# A nanobody against the helical face of a chemotaxis protein

The surface this nanobody covers is mostly helical, with oily and aromatic side chains lying beside acidic ones. It belongs to a bacterial chemotaxis protein, of which the sequence here may be a single domain.

Target: MTDENRKIWERISSYAEEALKDIDPQKTQVSVQLDALRPVMNEIAAEKGMSLEDVFILYMDLASEAAVEAEAKFQAEMGEEGQGFSGRANSL

Starting nanobody: QLQLVESGGGLVQAGGSLRLSCTASGSGYNMGWFRQGPGKEREFVAVILWGEGSTYYVDSVKGRFTISRDNAKNTLYLQMNSLKSEDTAVYYCAAFKFFDAGDMYWGKGTRVTVSS

A model of the two together, with the target as the first chain:
């Protein structure tokens, strides 16, 4: 993940943490949660000359990259090389 | 813990079609497809959101790939048409309720090879 993309990931994630701090994500529809993120995504879209859809797709890519990095770190700490992300459910 | 099982991968000629399936052990998740090509990072392909069923696609597959789901079967589909050699990848099913690192569930992947 590039430094620019990591800043975008952290900006959206930090916004989400604050915007959803009083909401139970297991009891709240995802569409409601995504609507709560619209302000920060619109800001990024305007700043980067991107559509809102493109910001959402970028966020999906960044989240998948973060999940792969977390799994790779977990496997390295356990000393189990070659097991990669594809062989496991990741809910950490 | 949610289980995801992909199927439908294989070898296909350029210009051909394949349909991928992913069966989930639960419902109520946004679901999507990601892929990892040889020597490349995993990338977003398509997602279908729970509830209203809004869909999003990476530009490189728009007009060629269609994501859909059958809620009664807890099954996600990816119809891939007009396949190109650059579509060669391991395709992963993913599921999530709110997007945060560590909140995504992944399948083991299904390999798609597009020959010229």
């Amino acid at each position: 993940m590039t430094d620019e993309n990591r800043k975008i990931w952290e900006r959206i994630s930090s916004y989400a943490e604050e915007a959803l701090k009083d909401i139970d994500p297991q009891k709240t529809q995802v569409s409601v949660q995504l609507d709560a993120l619209r302000p920060v995504m619109n800001e990024i879209a305007a700043e980067k000359g991107m559509s809102l859809e493109d910001v959402f797709i970028l966020y999906m890519d960044l989240a998948s990259e973060a999940a792969v990095e977390a799994e790779a770190k977990f496997q390295a700490e356990m000393g189990e090389e070659g097991q990669g992300f594809s062989g496991r459910a990741n809910s950490l | 813990q949610l289980q995801l099982v992909e199927s439908g991968g294989g070898l296909v000629q350029a210009g051909g079609s394949l349909r991928l399936s992913c069966t989930a052990s639960g419902s109520g998740y946004n679901m999507g497809w990601f892929r990892q090509g040889p020597g490349k990072e995993r990338e977003f392909v398509a997602v279908i959101l729970w509830g209203e069923g809004s869909t999003y696609y990476v530009d490189s597959v728009k007009g060629r790939f269609t994501i859909s789901r059958d809620n009664a079967k807890n099954t996600l589909y990816l119809q891939m048409n007009s396949l190109k050699s650059e579509d060669t990848a391991v395709y992963y099913c993913a599921a999530f309720k709110f997007f945060d690192a560590g909140d995504m569930y992944w399948g083991k992947g299904t390999r798609v090879t597009v020959s010229s």

All structures and outcomes here are computed predictions, and none has been tested at the bench. Residues are numbered sequentially along each chain, without an antibody numbering scheme.

At the start, the binder's F34, F44, V47 and W106 cover target F56, I57, M60 and S64. Binder F44 also makes a backbone hydrogen bond with target D61, and binder K62 forms a salt bridge with target E53. Each step makes substitutions in the best binder so far, called the parent, and is compared with it.

## The framework and loops facing the acidic helix

Step 1. Does Y56S/F96V/M104H weaken the interaction between the binder and the target?

Prediction: Yes, it weakens the interaction. In the parent, Y56 lies against target E53 and F56, while F96 and M104, both in the third binding loop (CDR3), meet target M60 and A63. The variant cannot be placed reliably. Lost nonpolar surface is a plausible cause, though no single substitution can be blamed.

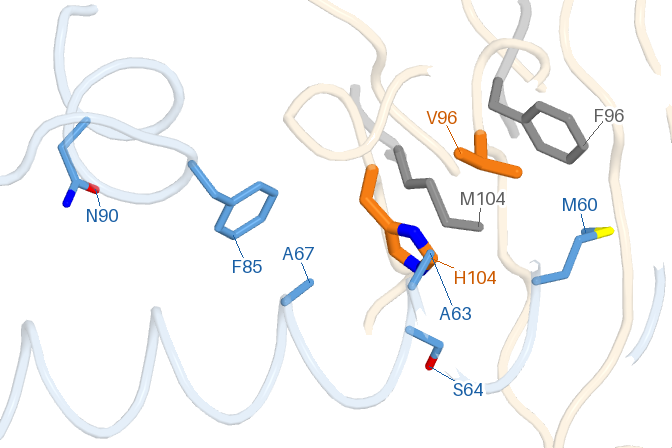
Binder M104H and F96V near target M60, A63 and S64, with old side chains gray, new ones orange and target residues blue. The close-ups each come from a single predicted structure, whose polar contacts are dashed; the text goes by what most predictions agree on, which may be fewer bonds.

Step 2. Does L49K make this binder stickier to the target?

Prediction: No, less sticky. Binder L49 only grazes target L34 and F56, yet with lysine there the binder finds no convincing position. Both target residues are hydrophobic, so the likely cost is bringing a charge into oily surroundings.

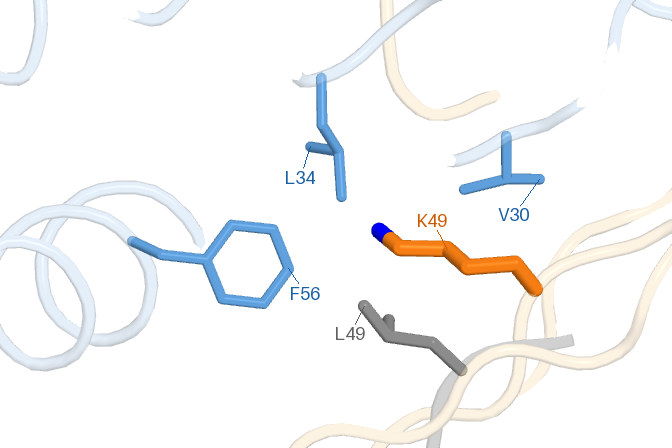
Binder L49K beside target V30, L34 and F56.

Step 3. Could D100F/G102Y/M104H give the binder a tighter hold on the target?

Prediction: No, a looser hold. The parent's D100 has no lasting partner, its G102 brushes target N90, and its M104 rests on target A63. The variant's placement is uncertain, and the effect of two added rings cannot be separated from that of replacing methionine.

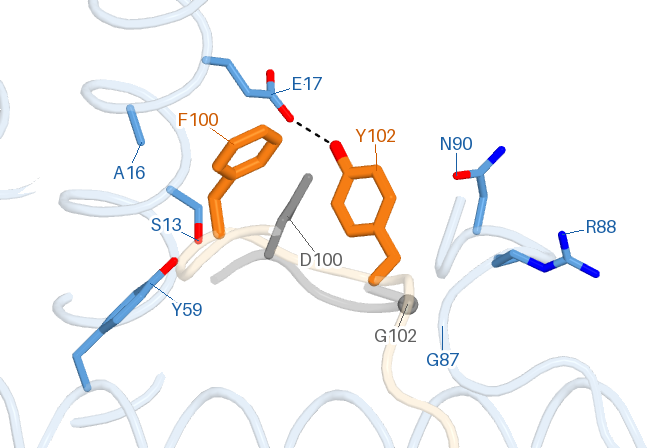
Binder D100F and G102Y with target A16, Y59, R88 and N90.

## CDR3 and the edge of the interface

Step 4. Should I expect Y105F to leave binding to the target intact, or change it?

Prediction: Leave it intact. Binder Y105 makes no consistent contact, which may be why its hydroxyl is dispensable. The variant has no dependable pose to confirm this, and a tie leaves the parent in place.

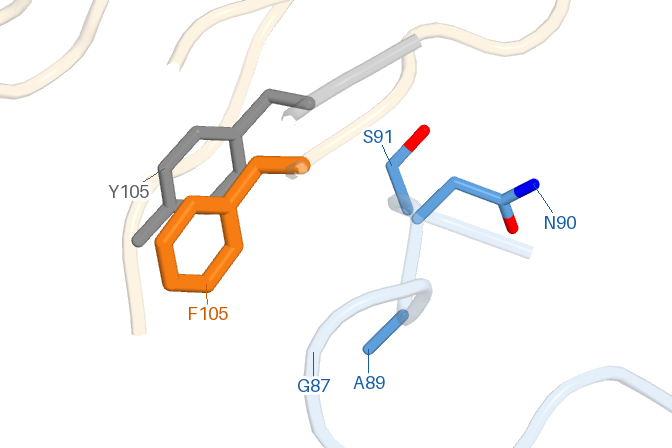
Binder Y105F near target G87, A89, N90 and S91.

Step 5. Does F99L/M104T weaken the interaction?

Prediction: Yes, it weakens it. The parent's F99 and M104 sit against target Y59 and A63, respectively. Both replacements are smaller, and threonine is more polar, but without a trustworthy pose it is unclear which contact suffers.

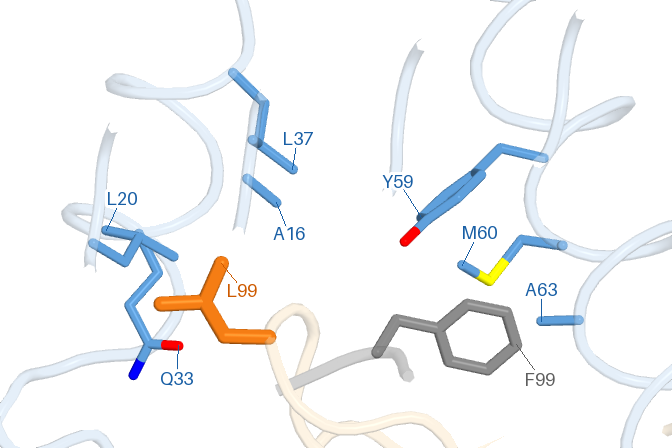
Binder F99L, overlaid on the parent's pose, among target L20, Q33, L37 and Y59.

Step 6. Does F99M/M104D make the binder stickier?

Prediction: No, less sticky. The same contacts with target Y59 and A63 are at stake, and the new arrangement is again unresolved. Aspartate may be a poor partner for an alanine on an already acidic helix, although F99M could also contribute.

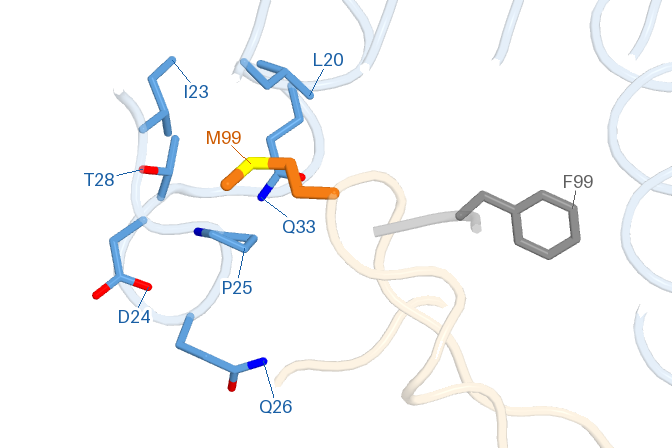
Binder F99M, overlaid on the parent's pose, near target L20, I23, P25 and Q33.

Step 7. Could Y56K/Y105G give the binder a tighter hold?

Prediction: No, a looser hold. Lysine might seem a match for target E53, but it replaces a ring that leans on both that residue and target F56. Glycine at binder position 105 removes no steady contact, though it could make the loop floppier. With no reliable placement, either explanation remains possible.

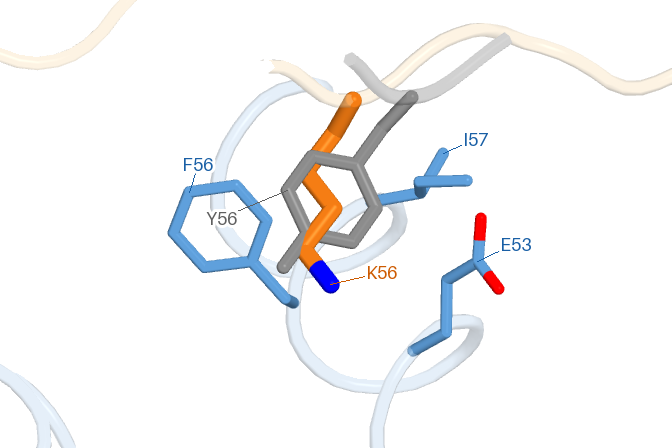
Binder Y56K beside target E53, F56 and I57.

Step 8. Should I expect G102D/Y105D to leave binding intact, or change it?

Prediction: Leave it intact. Neither aspartate finds a lasting partner, and the faint touch on target N90 disappears. The binder shifts, bringing its F44, F98 and F99 against target D61, P25 and L34, respectively, for no net benefit.

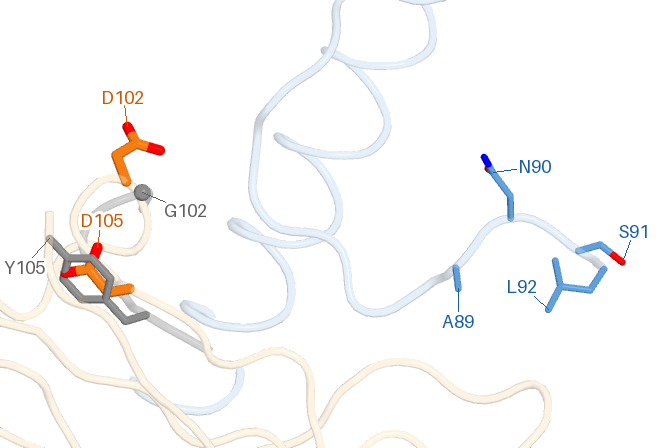
Binder G102D and Y105D with target A89, N90, S91 and L92.

Step 9. Does D103E weaken the interaction?

Prediction: No, the interaction is essentially unaffected. The side chain grows by one carbon and keeps its charge, and neither version engages the target. Binder A101 picks up a contact with target W9 without an evident advantage.

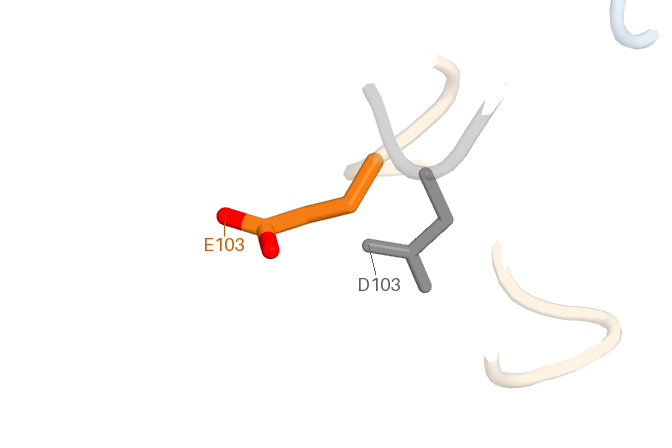
Binder D103E, with no target residue close enough to draw.

## Around target M60 and the flanks of CDR3

Step 10. Does V47M/F96V make the binder stickier?

Prediction: No, about equally sticky. Shrinking binder F96 gives up its contact with target M60, while the longer methionine at 47 keeps target F56 and also reaches M60. Binder M104 adds target S64. One hydrophobic side chain may be covering for another.

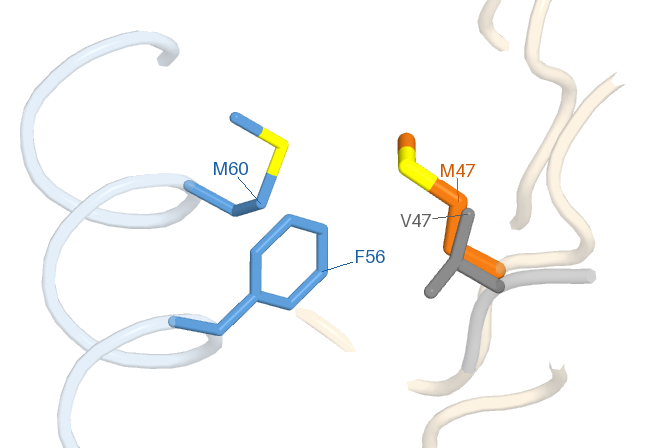
Binder V47M against target F56 and M60.

Step 11. Could N30S/F99W give the binder a tighter hold?

Prediction: No, the hold stays similar. The pose moves, and binder position 99 exchanges target Y59 for L20 and P25, while position 30 loses a glancing touch on target V30. This looks like an even trade of one nonpolar patch for another.

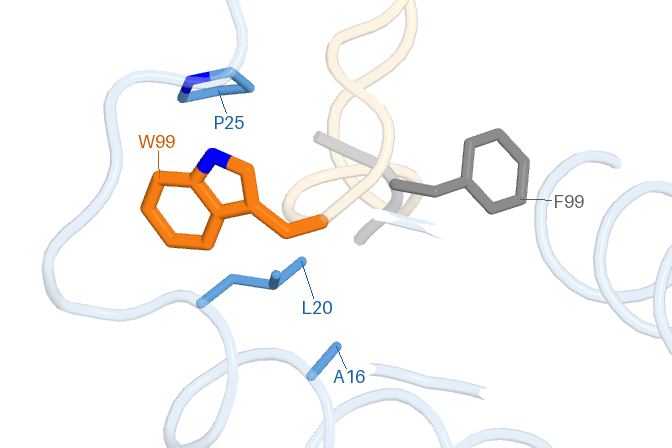
Binder F99W near target A16, L20 and P25, with the parent overlaid on the new pose.

Step 12. Should I expect G102W/M104G to leave binding intact, or change it?

Prediction: Leave it intact. Without its side chain, binder position 104 lets go of target A63 and merely skims target R88. In a shifted pose, the new tryptophan covers target M60 and A63, and binder F44 settles against target D61. The large ring plausibly fills in for the missing methionine.

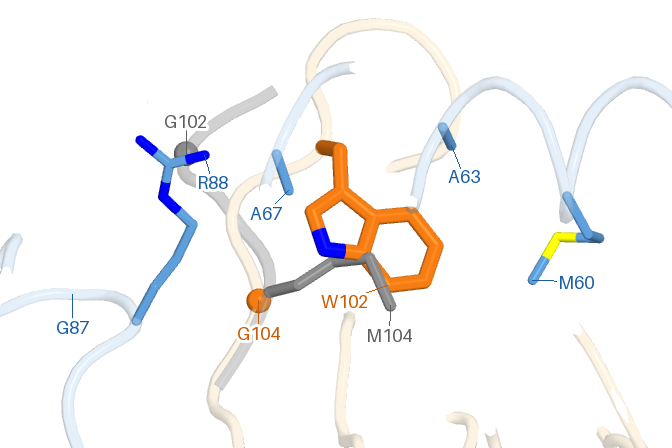
Binder G102W and M104G near target M60, A63 and R88, with the parent overlaid on the new pose.

Step 13. Does G102H/Y105H weaken the interaction?

Prediction: No, it is essentially unaffected. Binder position 102 swaps a light touch on target N90 for one on W9, and position 105 stays unengaged. The binder moves and its F99 leaves target Y59, suggesting that this particular pairing is not essential.

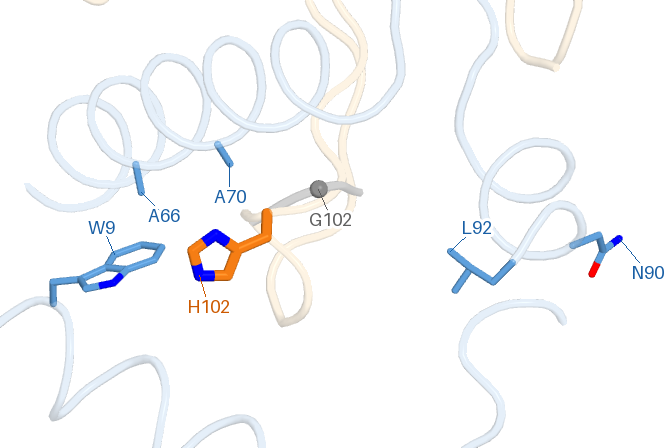
Binder G102H with target W9, A66, A70 and N90.

Step 14. Does G102D alone make the binder stickier?

Prediction: No, about equally sticky. The glycine has only marginal contact with target N90, so there may be little to lose, although the variant's pose is too uncertain to tell. The starting design remains the parent.

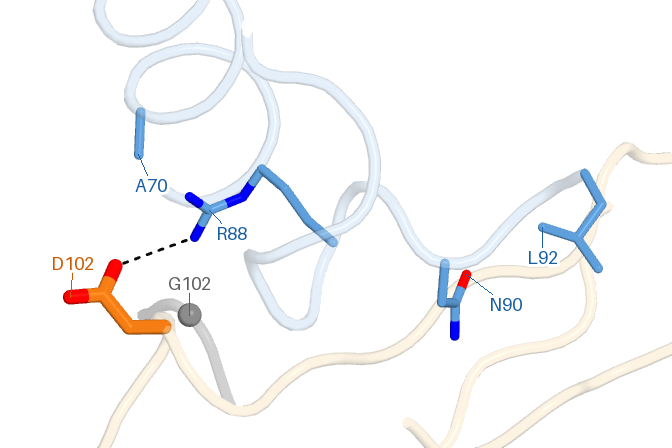
Binder G102D near target A70, R88, N90 and L92.

## CDR3 and the target surface around P25

Step 15. Could K97Y/F99L give the binder a tighter hold?

Prediction: Yes, a tighter hold, and this variant becomes the parent. Where binder K97 hardly reaches target Q26, tyrosine lies against both P25 and Q26. The pose shifts, and binder position 99 moves from target Y59 to L20, P25 and Q33, adding a backbone hydrogen bond to Q33. Binder A101 takes over the contact with target Y59.

Aromatic rings pair well with proline, and leucine suits an aliphatic patch, so CDR3 plausibly gains a better anchor. F99L also appears in the weaker prediction of step 5, so the credit belongs to the pair.

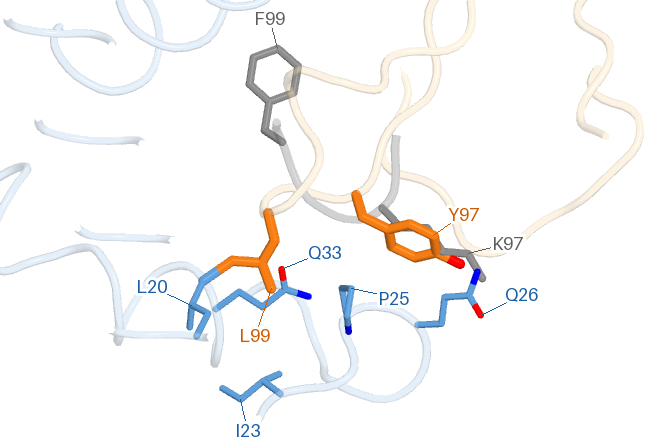
Binder K97Y and F99L with target L20, P25, Q26 and Q33, with the previous parent overlaid on the new pose.

Step 16. Should I expect F98L to leave binding intact, or change it?

Prediction: Change it, much for the better, and F98L is carried forward. In the parent, F98 presses on target L34, L37, M41, F56 and Y59. Leucine keeps target L34 and F56, adds Q33, and makes a backbone hydrogen bond to Y59. Next door, binder L99 gains target A19 and I23, while binder M104 loses target A63.

The smaller side chain probably lets the loop seat more snugly. A residue can give up some of its own packing and still improve the fit of its backbone and neighbours.

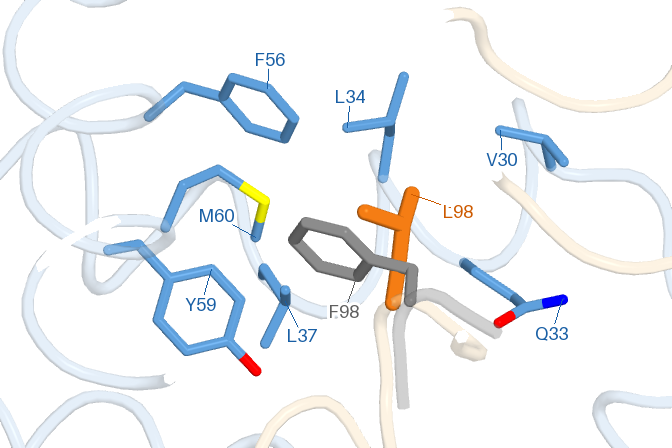
Binder F98L among target Q33, L34, L37, F56 and Y59.

## The surface around target V30 and F56

Step 17. Does N30S weaken the interaction?

Prediction: No, the interaction is essentially unaffected, and the parent keeps N30. Asparagine and serine are both small and polar, and each only brushes target V30. Elsewhere, binder F44 gains packing against target D61 and binder M104 against target A63 and S64, while binder L98 slips off target Q33. These adjustments appear to balance out.

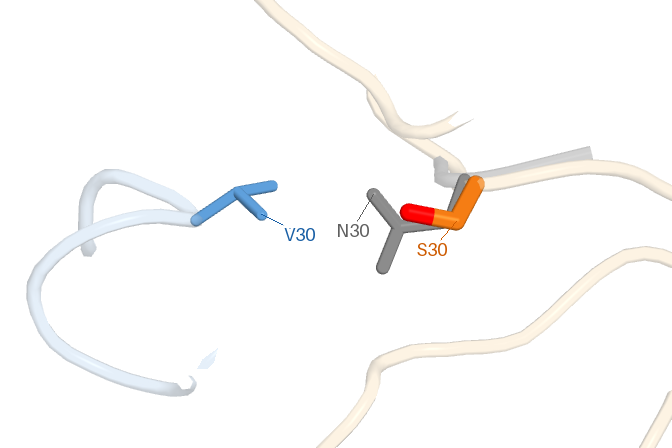
Binder N30S beside target V30.

Step 18. Does W50L/Y56V/D100R make the binder stickier?

Prediction: Yes, stickier, and all three substitutions are kept. Binder L50 nestles against target V30, which tryptophan only grazes. Binder V56 retains target E53 and F56 and adds I57. Binder R100 lies on target L20, presumably using its long carbon chain, where aspartate has no stable partner.

Binder M104 also meets target A63 and S64, though binder D59 comes near the like charge of target E53. Better nonpolar fit may outweigh that repulsion, but the individual contributions are not isolated.

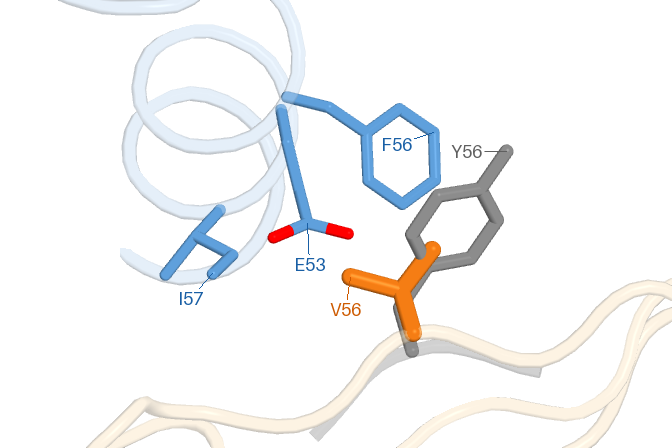
Binder Y56V against target E53, F56 and I57.

## What this target wants from a binder

The best design of the series carries W50L/Y56V/K97Y/F98L/F99L/D100R. It is predicted to bind far better than the start, and its interface is modelled with confidence.

Final nanobody: QLQLVESGGGLVQAGGSLRLSCTASGSGYNMGWFRQGPGKEREFVAVILLGEGSTVYVDSVKGRFTISRDNAKNTLYLQMNSLKSEDTAVYYCAAFYLLRAGDMYWGKGTRVTVSS

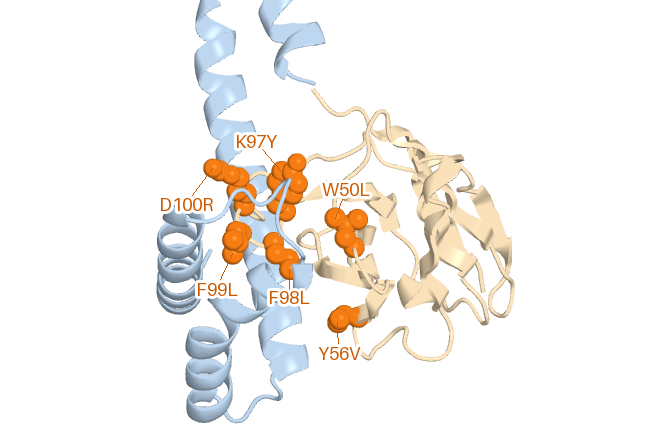
The whole final complex, with the target pale blue, the binder pale orange and side chains that differ from the start as orange spheres.

The predictions favor a hydrophobic platform over the acidic helix. Binder F34, F44, V47, F96, M104 and W106 together cover target F56, I57, M60, A63, S64 and A67, with the salt bridge from binder K62 to target E53 alongside.

In CDR3, they favor an aromatic residue at 97 against target P25 and Q26, together with leucines at 98 and 99. Binder L98 meets target L34 and F56, binder L99 reaches the patch around target L20, and they make backbone hydrogen bonds to target Y59 and Q33, respectively. Leucine over phenylalanine at 98 is the clearest single preference. Aliphatic residues at binder positions 50 and 56 and arginine at 100 are supported as a group.

The predictions argue against lysine at binder position 49. They also caution against serine or lysine at 56 and polar replacements at 104, though these appear only in combinations. Shrinking binder F96 or M104 is tolerated where another side chain covers the same patch, and substitutions confined to positions 102, 103 and 105 offer little. Overall, predicted binding benefits more from well-fitted nonpolar side chains than from added bulk.